A histidine sits in an exposed loop of this target, next to a strand that offers methionine and serine side chains. It can hydrogen-bond, stack or simply be packed against, so a binder has several ways to use it. The target is a META domain-containing protein from Hydrogenimonas, and the binder is a nanobody whose three CDR loops cover this strand and loop. Both chains are numbered sequentially from their first residue.

Target sequence: MLKMFLAGCVAILYFTGCAQQPKPVQHVVETVHIEGKRWQLMSFGNHAMVVPQNAWMLLHNERYEGFAGCNGLGGSYEKDGKTIHFAMDPHTMLACPDIKGENEFRKRLLEVDAYDFEDGMLVLKRNGEKSLLFMEFEK

Starting binder sequence: QVQLVESGGGLVQAGGSLRLSCAASGSYSVNHLMGWYRQAPGKQRELVAAINQDNRSNYADSVKGRFTLSRDNAKNTVYLQMNSLKPEDTAVYYCNVLEEDGYWGQGTQVTVSS

The histidine is the target's His47, and the strand beside it runs through Gln40, Met42 and Ser43. Every structure and every effect on binding described here was computed from modelled interfaces; nothing was measured. Each mutant was built on the incumbent, the best design up to that point.

## R56L

Arg56 of the binder sits in CDR2. In the starting design its side chain hydrogen-bonded to the backbone of the target's Pro52 and Gln53 and packed on Gln53. The change swapped this long, charged residue for leucine.

Regarding the target, the R56L mutant was predicted to be a far better binder than the incumbent, and it took over that role. Leu56 packed on Gln40 and Met42 instead. The likely reason is that an apolar side chain suits Met42, and that this outweighed the lost hydrogen bonds.

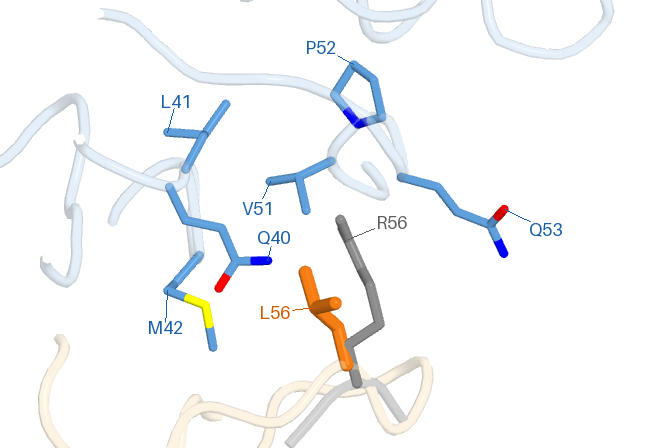
Close-up of R56L, with the old side chain in gray, the new one in orange and target residues including Gln40, Met42, Pro52 and Gln53 in blue. In every panel, a dashed line is a polar contact in that particular model; the discussion ignores those that don't recur across predictions.

## L33I, D54N and N58D

Three changes came together. Leu33 in CDR1 packed on the target's Met42, Ser43 and Met121. In CDR2, Asp54 packed on Val50, while Asn58 hydrogen-bonded to Gln40 and to the backbone of Glu136 and packed on Met42 and Met135.

After L33I, D54N and N58D, the binder was predicted to show a large loss in affinity relative to the incumbent, which stayed in place. The model could not place the mutant reliably, so there are no new contacts to read. One possible factor is the added negative charge at position 58, close to the target's Glu136, but the three changes cannot be separated.

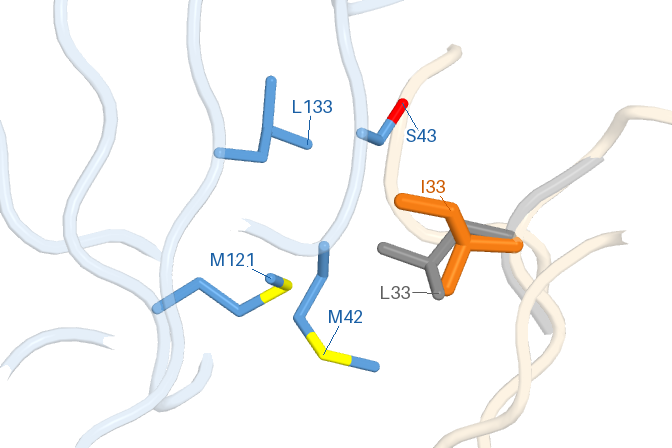
Close-up of L33I, the mutant laid onto the earlier design's pose, with Met42, Ser43, Met121 and Leu133 of the target.

## S57A

Ser57 in CDR2 made only light contact with the target's Gln40 and Met42. The change removed its hydroxyl group.

Computationally, the binder carrying S57A bound comparably to the incumbent, which was kept. Ala57 touched the same two residues just as lightly. The serine hydroxyl had no hydrogen bond to the target, so there was probably little to lose.

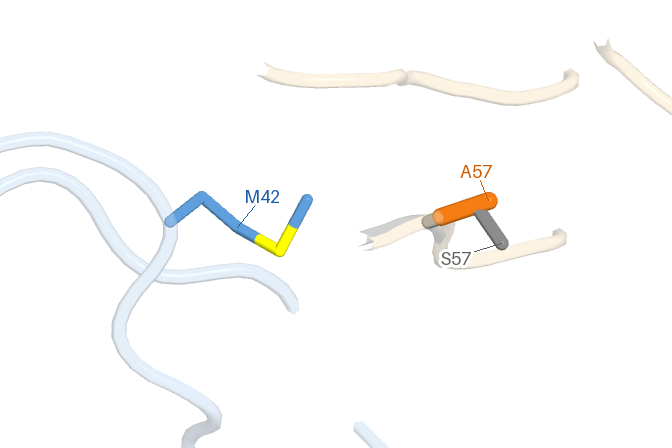
Close-up of S57A, the old binder laid onto the new pose, with Met42 of the target.

## L33Y, L98R and E99P

This mutant changed Leu33 again, along with two CDR3 residues. Leu98 packed on the target's Met121. Glu99 hydrogen-bonded to Ser43 and packed on Ser43 and Gly45.

Honestly, the triple mutant looked like a step backward in the predictions, and the incumbent stood. The binder settled in a different pose: Tyr33 packed on Met42, Met135 and Phe137, Pro99 packed on Met121, and Arg98 found no lasting partner. Replacing apolar Leu98 with a charged residue beside a methionine may have contributed, though no single change can be blamed.

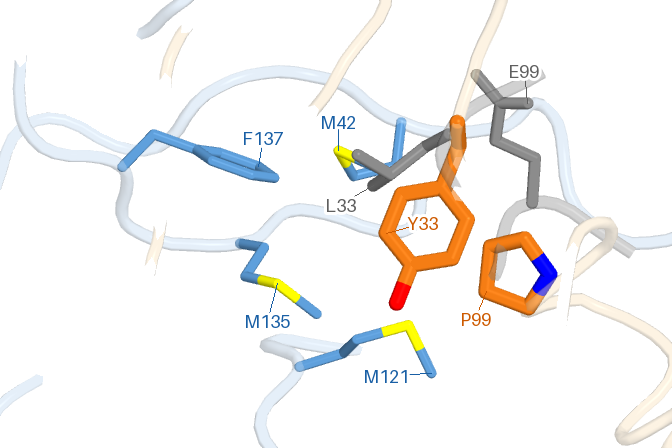
Close-up of L33Y and E99P, the old binder laid onto the new pose, with Met42, Met121, Met135 and Phe137 of the target.

## D101E

Asp101, in CDR3, lightly touched the target's Lys130. The change to glutamate kept the negative charge and lengthened the side chain.

The likely effect of D101E was that binding got neither stronger nor weaker, so the incumbent remained. Glu101 held no steady contact with the target. Since the original contact was slight, its loss would be expected to matter little.

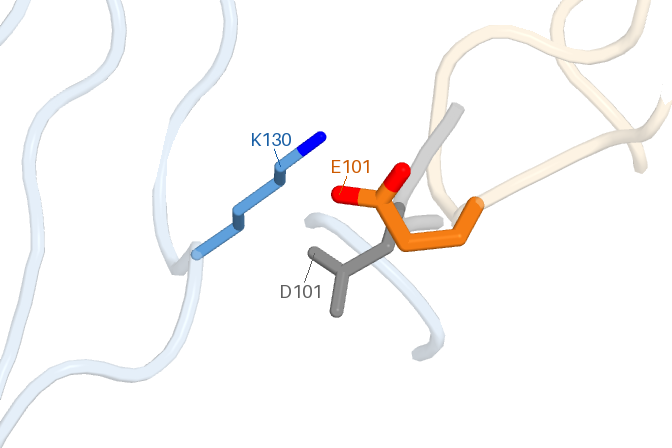
Close-up of D101E, with Lys130 of the target.

## V30E, N31S and E99D

Two changes fell in CDR1 and one in CDR3. Val30 had no steady contact, and Asn31 only brushed the target's Ala48. Glu99 still hydrogen-bonded to Ser43 and packed on Ser43 and Gly45.

Regarding the target, this mutant was predicted to be a better binder than the incumbent, and it became the new one. Asp99 now hydrogen-bonded to His47 and packed on it, and Ser31 packed on His47 too. Glu30 still made no steady contact. The improvement may come from fuller use of the histidine, but the three changes were never tested apart.

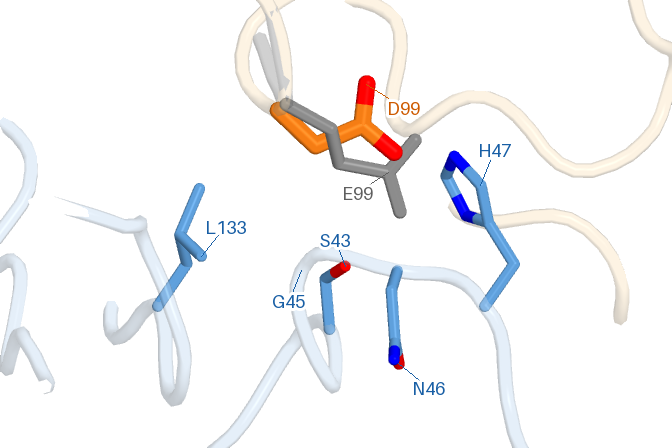
Close-up of E99D, with Ser43, Gly45, Asn46, His47 and Leu133 of the target.

## A50L, L56P and L98S

Ala50 in CDR2 lightly touched the target's Met42 and Met135. Leu56 packed on Met42, and Leu98 packed on Met121. The changes enlarged the first residue and replaced both leucines.

After A50L, L56P and L98S, the binder was predicted to show a large loss in affinity relative to the incumbent, which was retained. No trustworthy pose emerged. Swapping apolar Leu98 for a small polar serine probably weakened the hold on Met121, but the shares of the three changes are unknown.

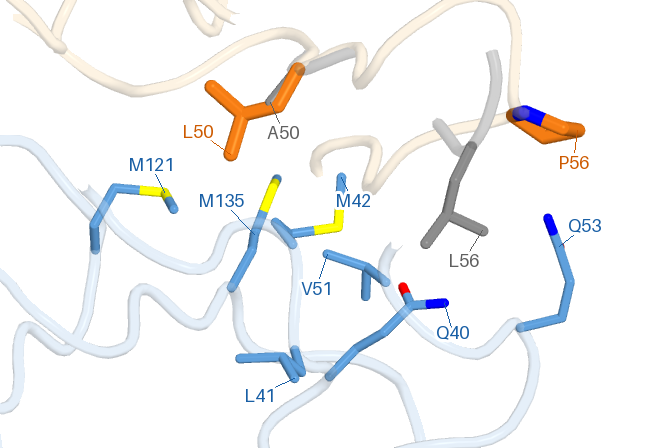
Close-up of L56P and A50L, the mutant laid onto the earlier design's pose, with target residues including Met42, Val51, Met121 and Met135.

## S57N and E100D

Ser57 still lay lightly against the target's Gln40 and Met42. Glu100 in CDR3 lightly touched His47 and Lys130. One change added a larger polar side chain, and the other shortened an acid.

Computationally, the binder carrying S57N and E100D bound unfavorably compared with the incumbent, which held its place. Asn57 touched the same residues as before, while Asp100 kept His47 but lost Lys130. Elsewhere, His32 gained packing on His47 and Asp99 a hydrogen bond to Ser43. These contacts do not explain the weaker prediction.

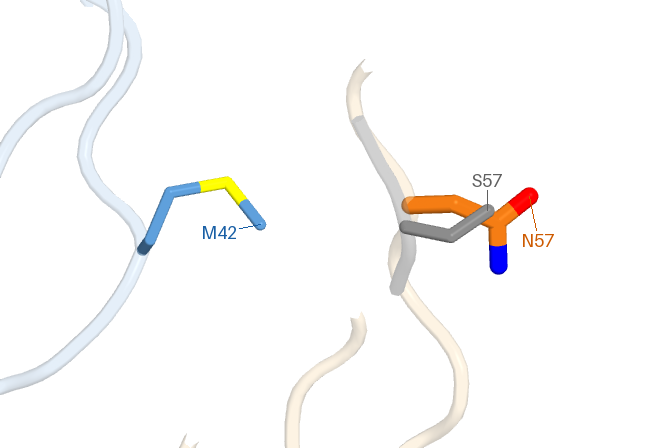
Close-up of S57N, with Met42 of the target.

## N52K, L56Y and L98M

Asn52 in CDR2 hydrogen-bonded to the backbone of the target's Met42. Leu56 packed on Met42, and Leu98 on Met121. All three were changed.

Honestly, this mutant looked like a large step backward by computation, and the incumbent was unchanged. Lys52 packed on Met42 and Val51 and hydrogen-bonded to the backbone of Pro52. Tyr56 hydrogen-bonded to Gln40 and packed on it, and Met98 still packed on Met121. New contacts were plentiful, so the loss of Asn52's bond to the Met42 backbone may have mattered more.

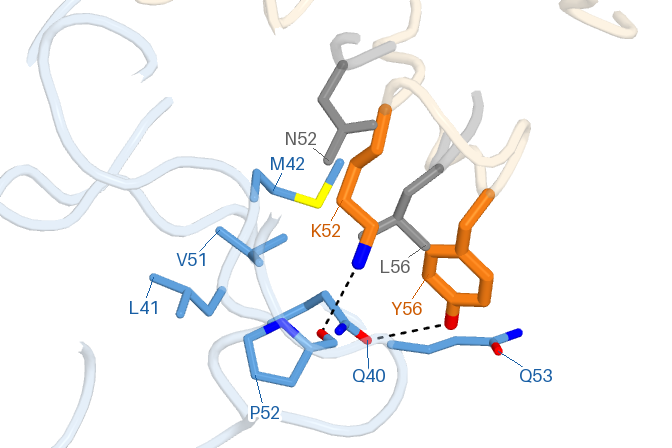
Close-up of N52K and L56Y, with target residues including Gln40, Met42, Val51 and Pro52.

## S31L, Q53Y and N58M

Ser31 packed on the target's His47, and Gln53 in CDR2 lightly touched His47, Met49 and Val50. Asn58 hydrogen-bonded to Gln40 and to the backbone of Met135 and Glu136, and packed on Met42 and Met135. The changes made all three side chains larger.

The likely effect of S31L, Q53Y and N58M was that binding got weaker, and the incumbent survived. Leu31 packed on His47, Tyr53 on Val50, and Met58 on Gln40, Met42, Met135 and Phe137. Methionine could not replace the hydrogen bonds of Asn58, which is a plausible cost, although the changes came as a set.

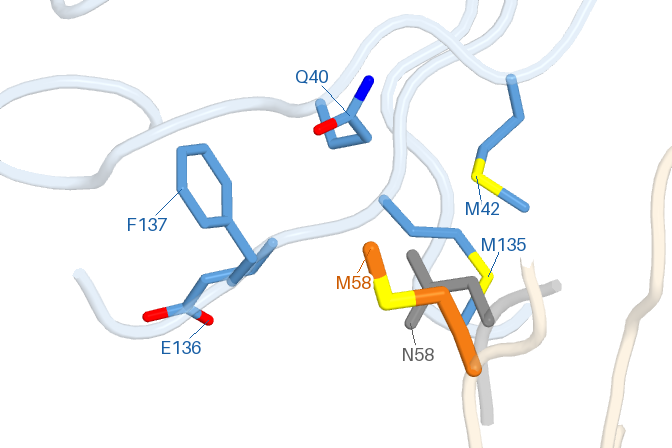
Close-up of N58M, with Gln40, Met42, Met135, Glu136 and Phe137 of the target.

## L98I

This change stood alone. Leu98 packed on the target's Met121, and isoleucine is an apolar side chain of the same size with a different branch point.

Regarding the target, the L98I mutant was predicted to be a far worse binder than the incumbent, which stayed. Yet Ile98 still packed on Met121 and even gained a backbone hydrogen bond to Lys130. Asp54 lost its packing on Val50. The contacts do not account for so large a drop.

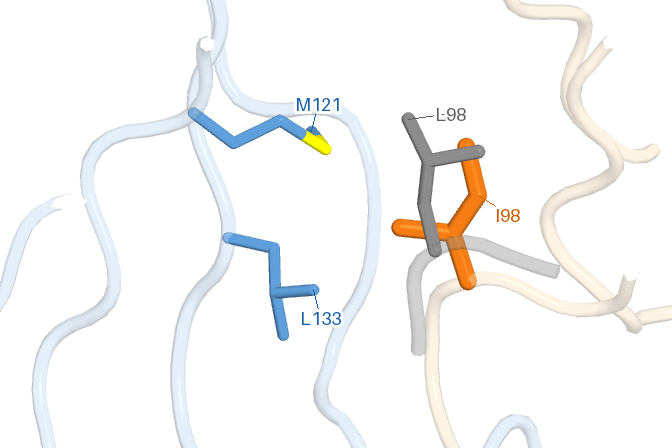
Close-up of L98I, with Met121 and Leu133 of the target.

## N58V, D99T and E100N

Asn58 had its hydrogen bonds to the target's Gln40 and to the backbone of Met135 and Glu136. Asp99 hydrogen-bonded to His47 and packed on it, and Glu100 lightly touched His47 and Lys130. Each was replaced by an uncharged residue.

After N58V, D99T and E100N, the binder was predicted to show a large loss in affinity relative to the incumbent, which remained. Val58 kept its packing on Met42 and Met135 but had no hydrogen bonds. Thr99 packed on Gly45, and Asn100 lightly touched Asn46 and Lys130. Lost polar contacts at positions 58 and 99 are the likely cause, in unknown proportion.

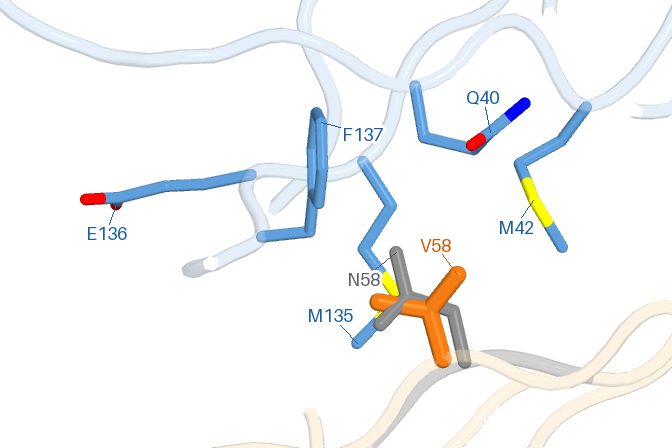
Close-up of N58V, with Gln40, Met42, Met135, Glu136 and Phe137 of the target.

## L33S

Leu33 packed on the target's Met42, Ser43 and Leu133. This single change put a small, polar serine in its place.

Computationally, the binder carrying L33S bound far less favorably than the incumbent, which was kept. Ser33 hydrogen-bonded to the backbone of Met42, but Asn52 lost its own bond there and Leu56 lost its packing on Met42. Serine is probably too small and polar to replace leucine's apolar contact.

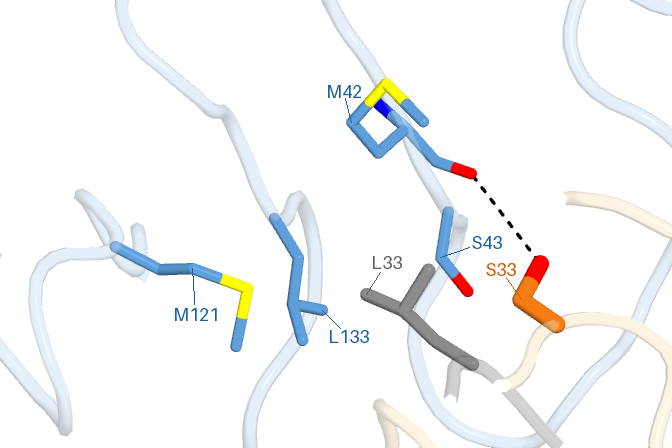
Close-up of L33S, with Met42, Ser43, Met121 and Leu133 of the target.

## H32A and G102T

His32 in CDR1 lightly touched the target's His47, and Gly102 in CDR3 had no steady contact. One change trimmed a side chain, and the other added one.

Honestly, the H32A and G102T mutant looked like an improvement in the predictions, and it became the incumbent. Ala32 touched nothing steadily, while Thr102 lightly met Asp119 and Lys130. Ser31 gained a backbone hydrogen bond to Ser43, a side-chain hydrogen bond to the backbone of Gly45, and packing on Asn46. Removing the bulky His32 may have given Ser31 room, but G102T could also have helped.

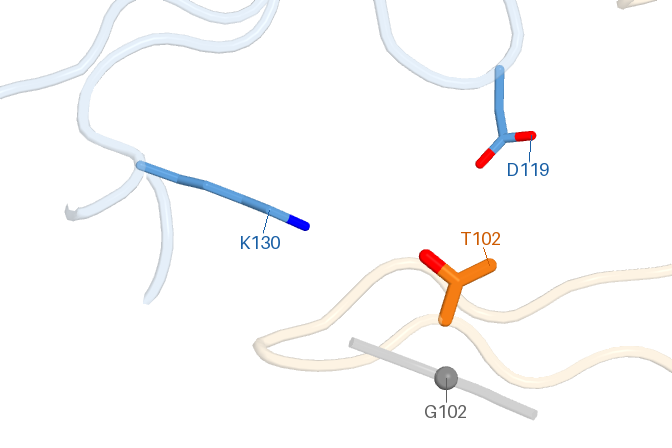
Close-up of G102T, with Asp119 and Lys130 of the target.

## D54Y, S57A and L98I

Asp54 packed on the target's Val50, Ser57 lightly touched Gln40 and Met42, and Leu98 now packed on Leu133. Two of these changes had been seen before in earlier backgrounds.

The likely effect of D54Y, S57A and L98I was that binding got stronger, and this mutant became the incumbent. Tyr54 hydrogen-bonded to the backbone of Met49 and packed on Met49 and Val50. Ala57 kept its light contacts, and Ile98 lightly touched Met121, Lys130 and Leu133. The larger aromatic surface of Tyr54 is a plausible source of the improvement, though it was not tested alone.

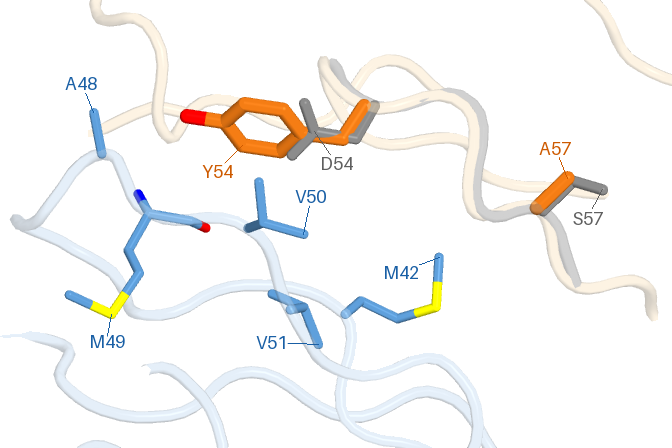
Close-up of D54Y and S57A, with Met42, Ala48, Met49, Val50 and Val51 of the target.

## N52H and Y59F

Asn52 hydrogen-bonded to the backbone of the target's Met42, and Tyr59 in CDR2 lightly touched Met135 and Glu136. The changes introduced a histidine and removed a hydroxyl group.

Regarding the target, this mutant was predicted to be a far worse binder than the incumbent, which was retained. His52 packed on Ser43 without the bond to Met42, and Phe59 lightly touched only Met135. Tyr54 also lost its contacts with Met49. Losing the Asn52 hydrogen bond is the likeliest cost, though Y59F came with it.

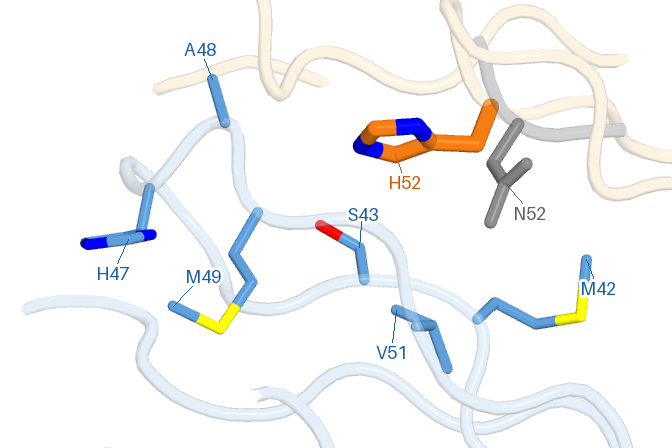
Close-up of N52H, with target residues including Met42, Ser43, His47 and Met49.

## The final design

The best design overall was the mutant that added D54Y, S57A and L98I. It was predicted to bind far better than the starting design.

Final binder sequence: QVQLVESGGGLVQAGGSLRLSCAASGSYSESALMGWYRQAPGKQRELVAAINQYNLANYADSVKGRFTLSRDNAKNTVYLQMNSLKPEDTAVYYCNVIDEDTYWGQGTQVTVSS

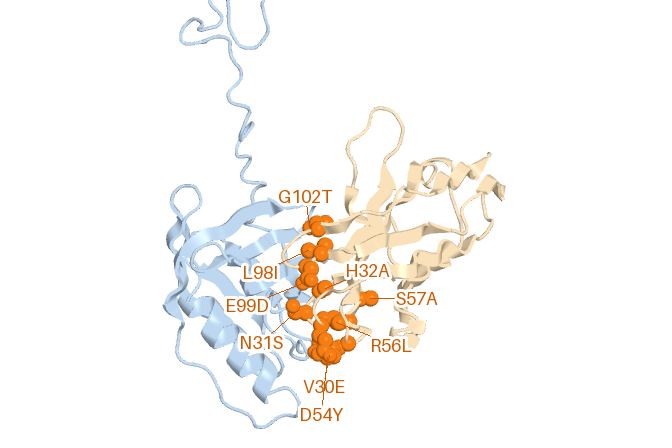
The whole final complex, with the target in pale blue, the binder in pale orange and the side chains that differ from the start as orange spheres.

## What this target wants from a binder

The predictions favor an apolar center facing Met42. Leucine at 33 had the clearest support, since serine alone was costly. Leucine at 56 was a large gain over arginine, and the mutants with proline or tyrosine there did worse.

Around that center, they favor asparagine at 52 and 58, where its side chain both fits and hydrogen-bonds. Every mutant that replaced either one lost ground, though always in company with other changes. Tyrosine at 54 looks promising against Met49 and Val50, with the same caution.

Near His47, a small serine at 31 and an aspartate at 99 appeared in the improved designs. In the final model, Ser31 packs on His47, while Asp99 instead makes a backbone hydrogen bond to Lys130. Position 57 tolerates alanine, and position 101 accepts either acid.

Position 98 calls for care. Charged or small polar residues appeared there only in losing sets, while isoleucine did badly alone and was later accepted alongside other changes. What to avoid, then, is giving up the apolar contact at 33 or the hydrogen bonds of Asn52 and Asn58, and assuming that more contacts mean a better binder.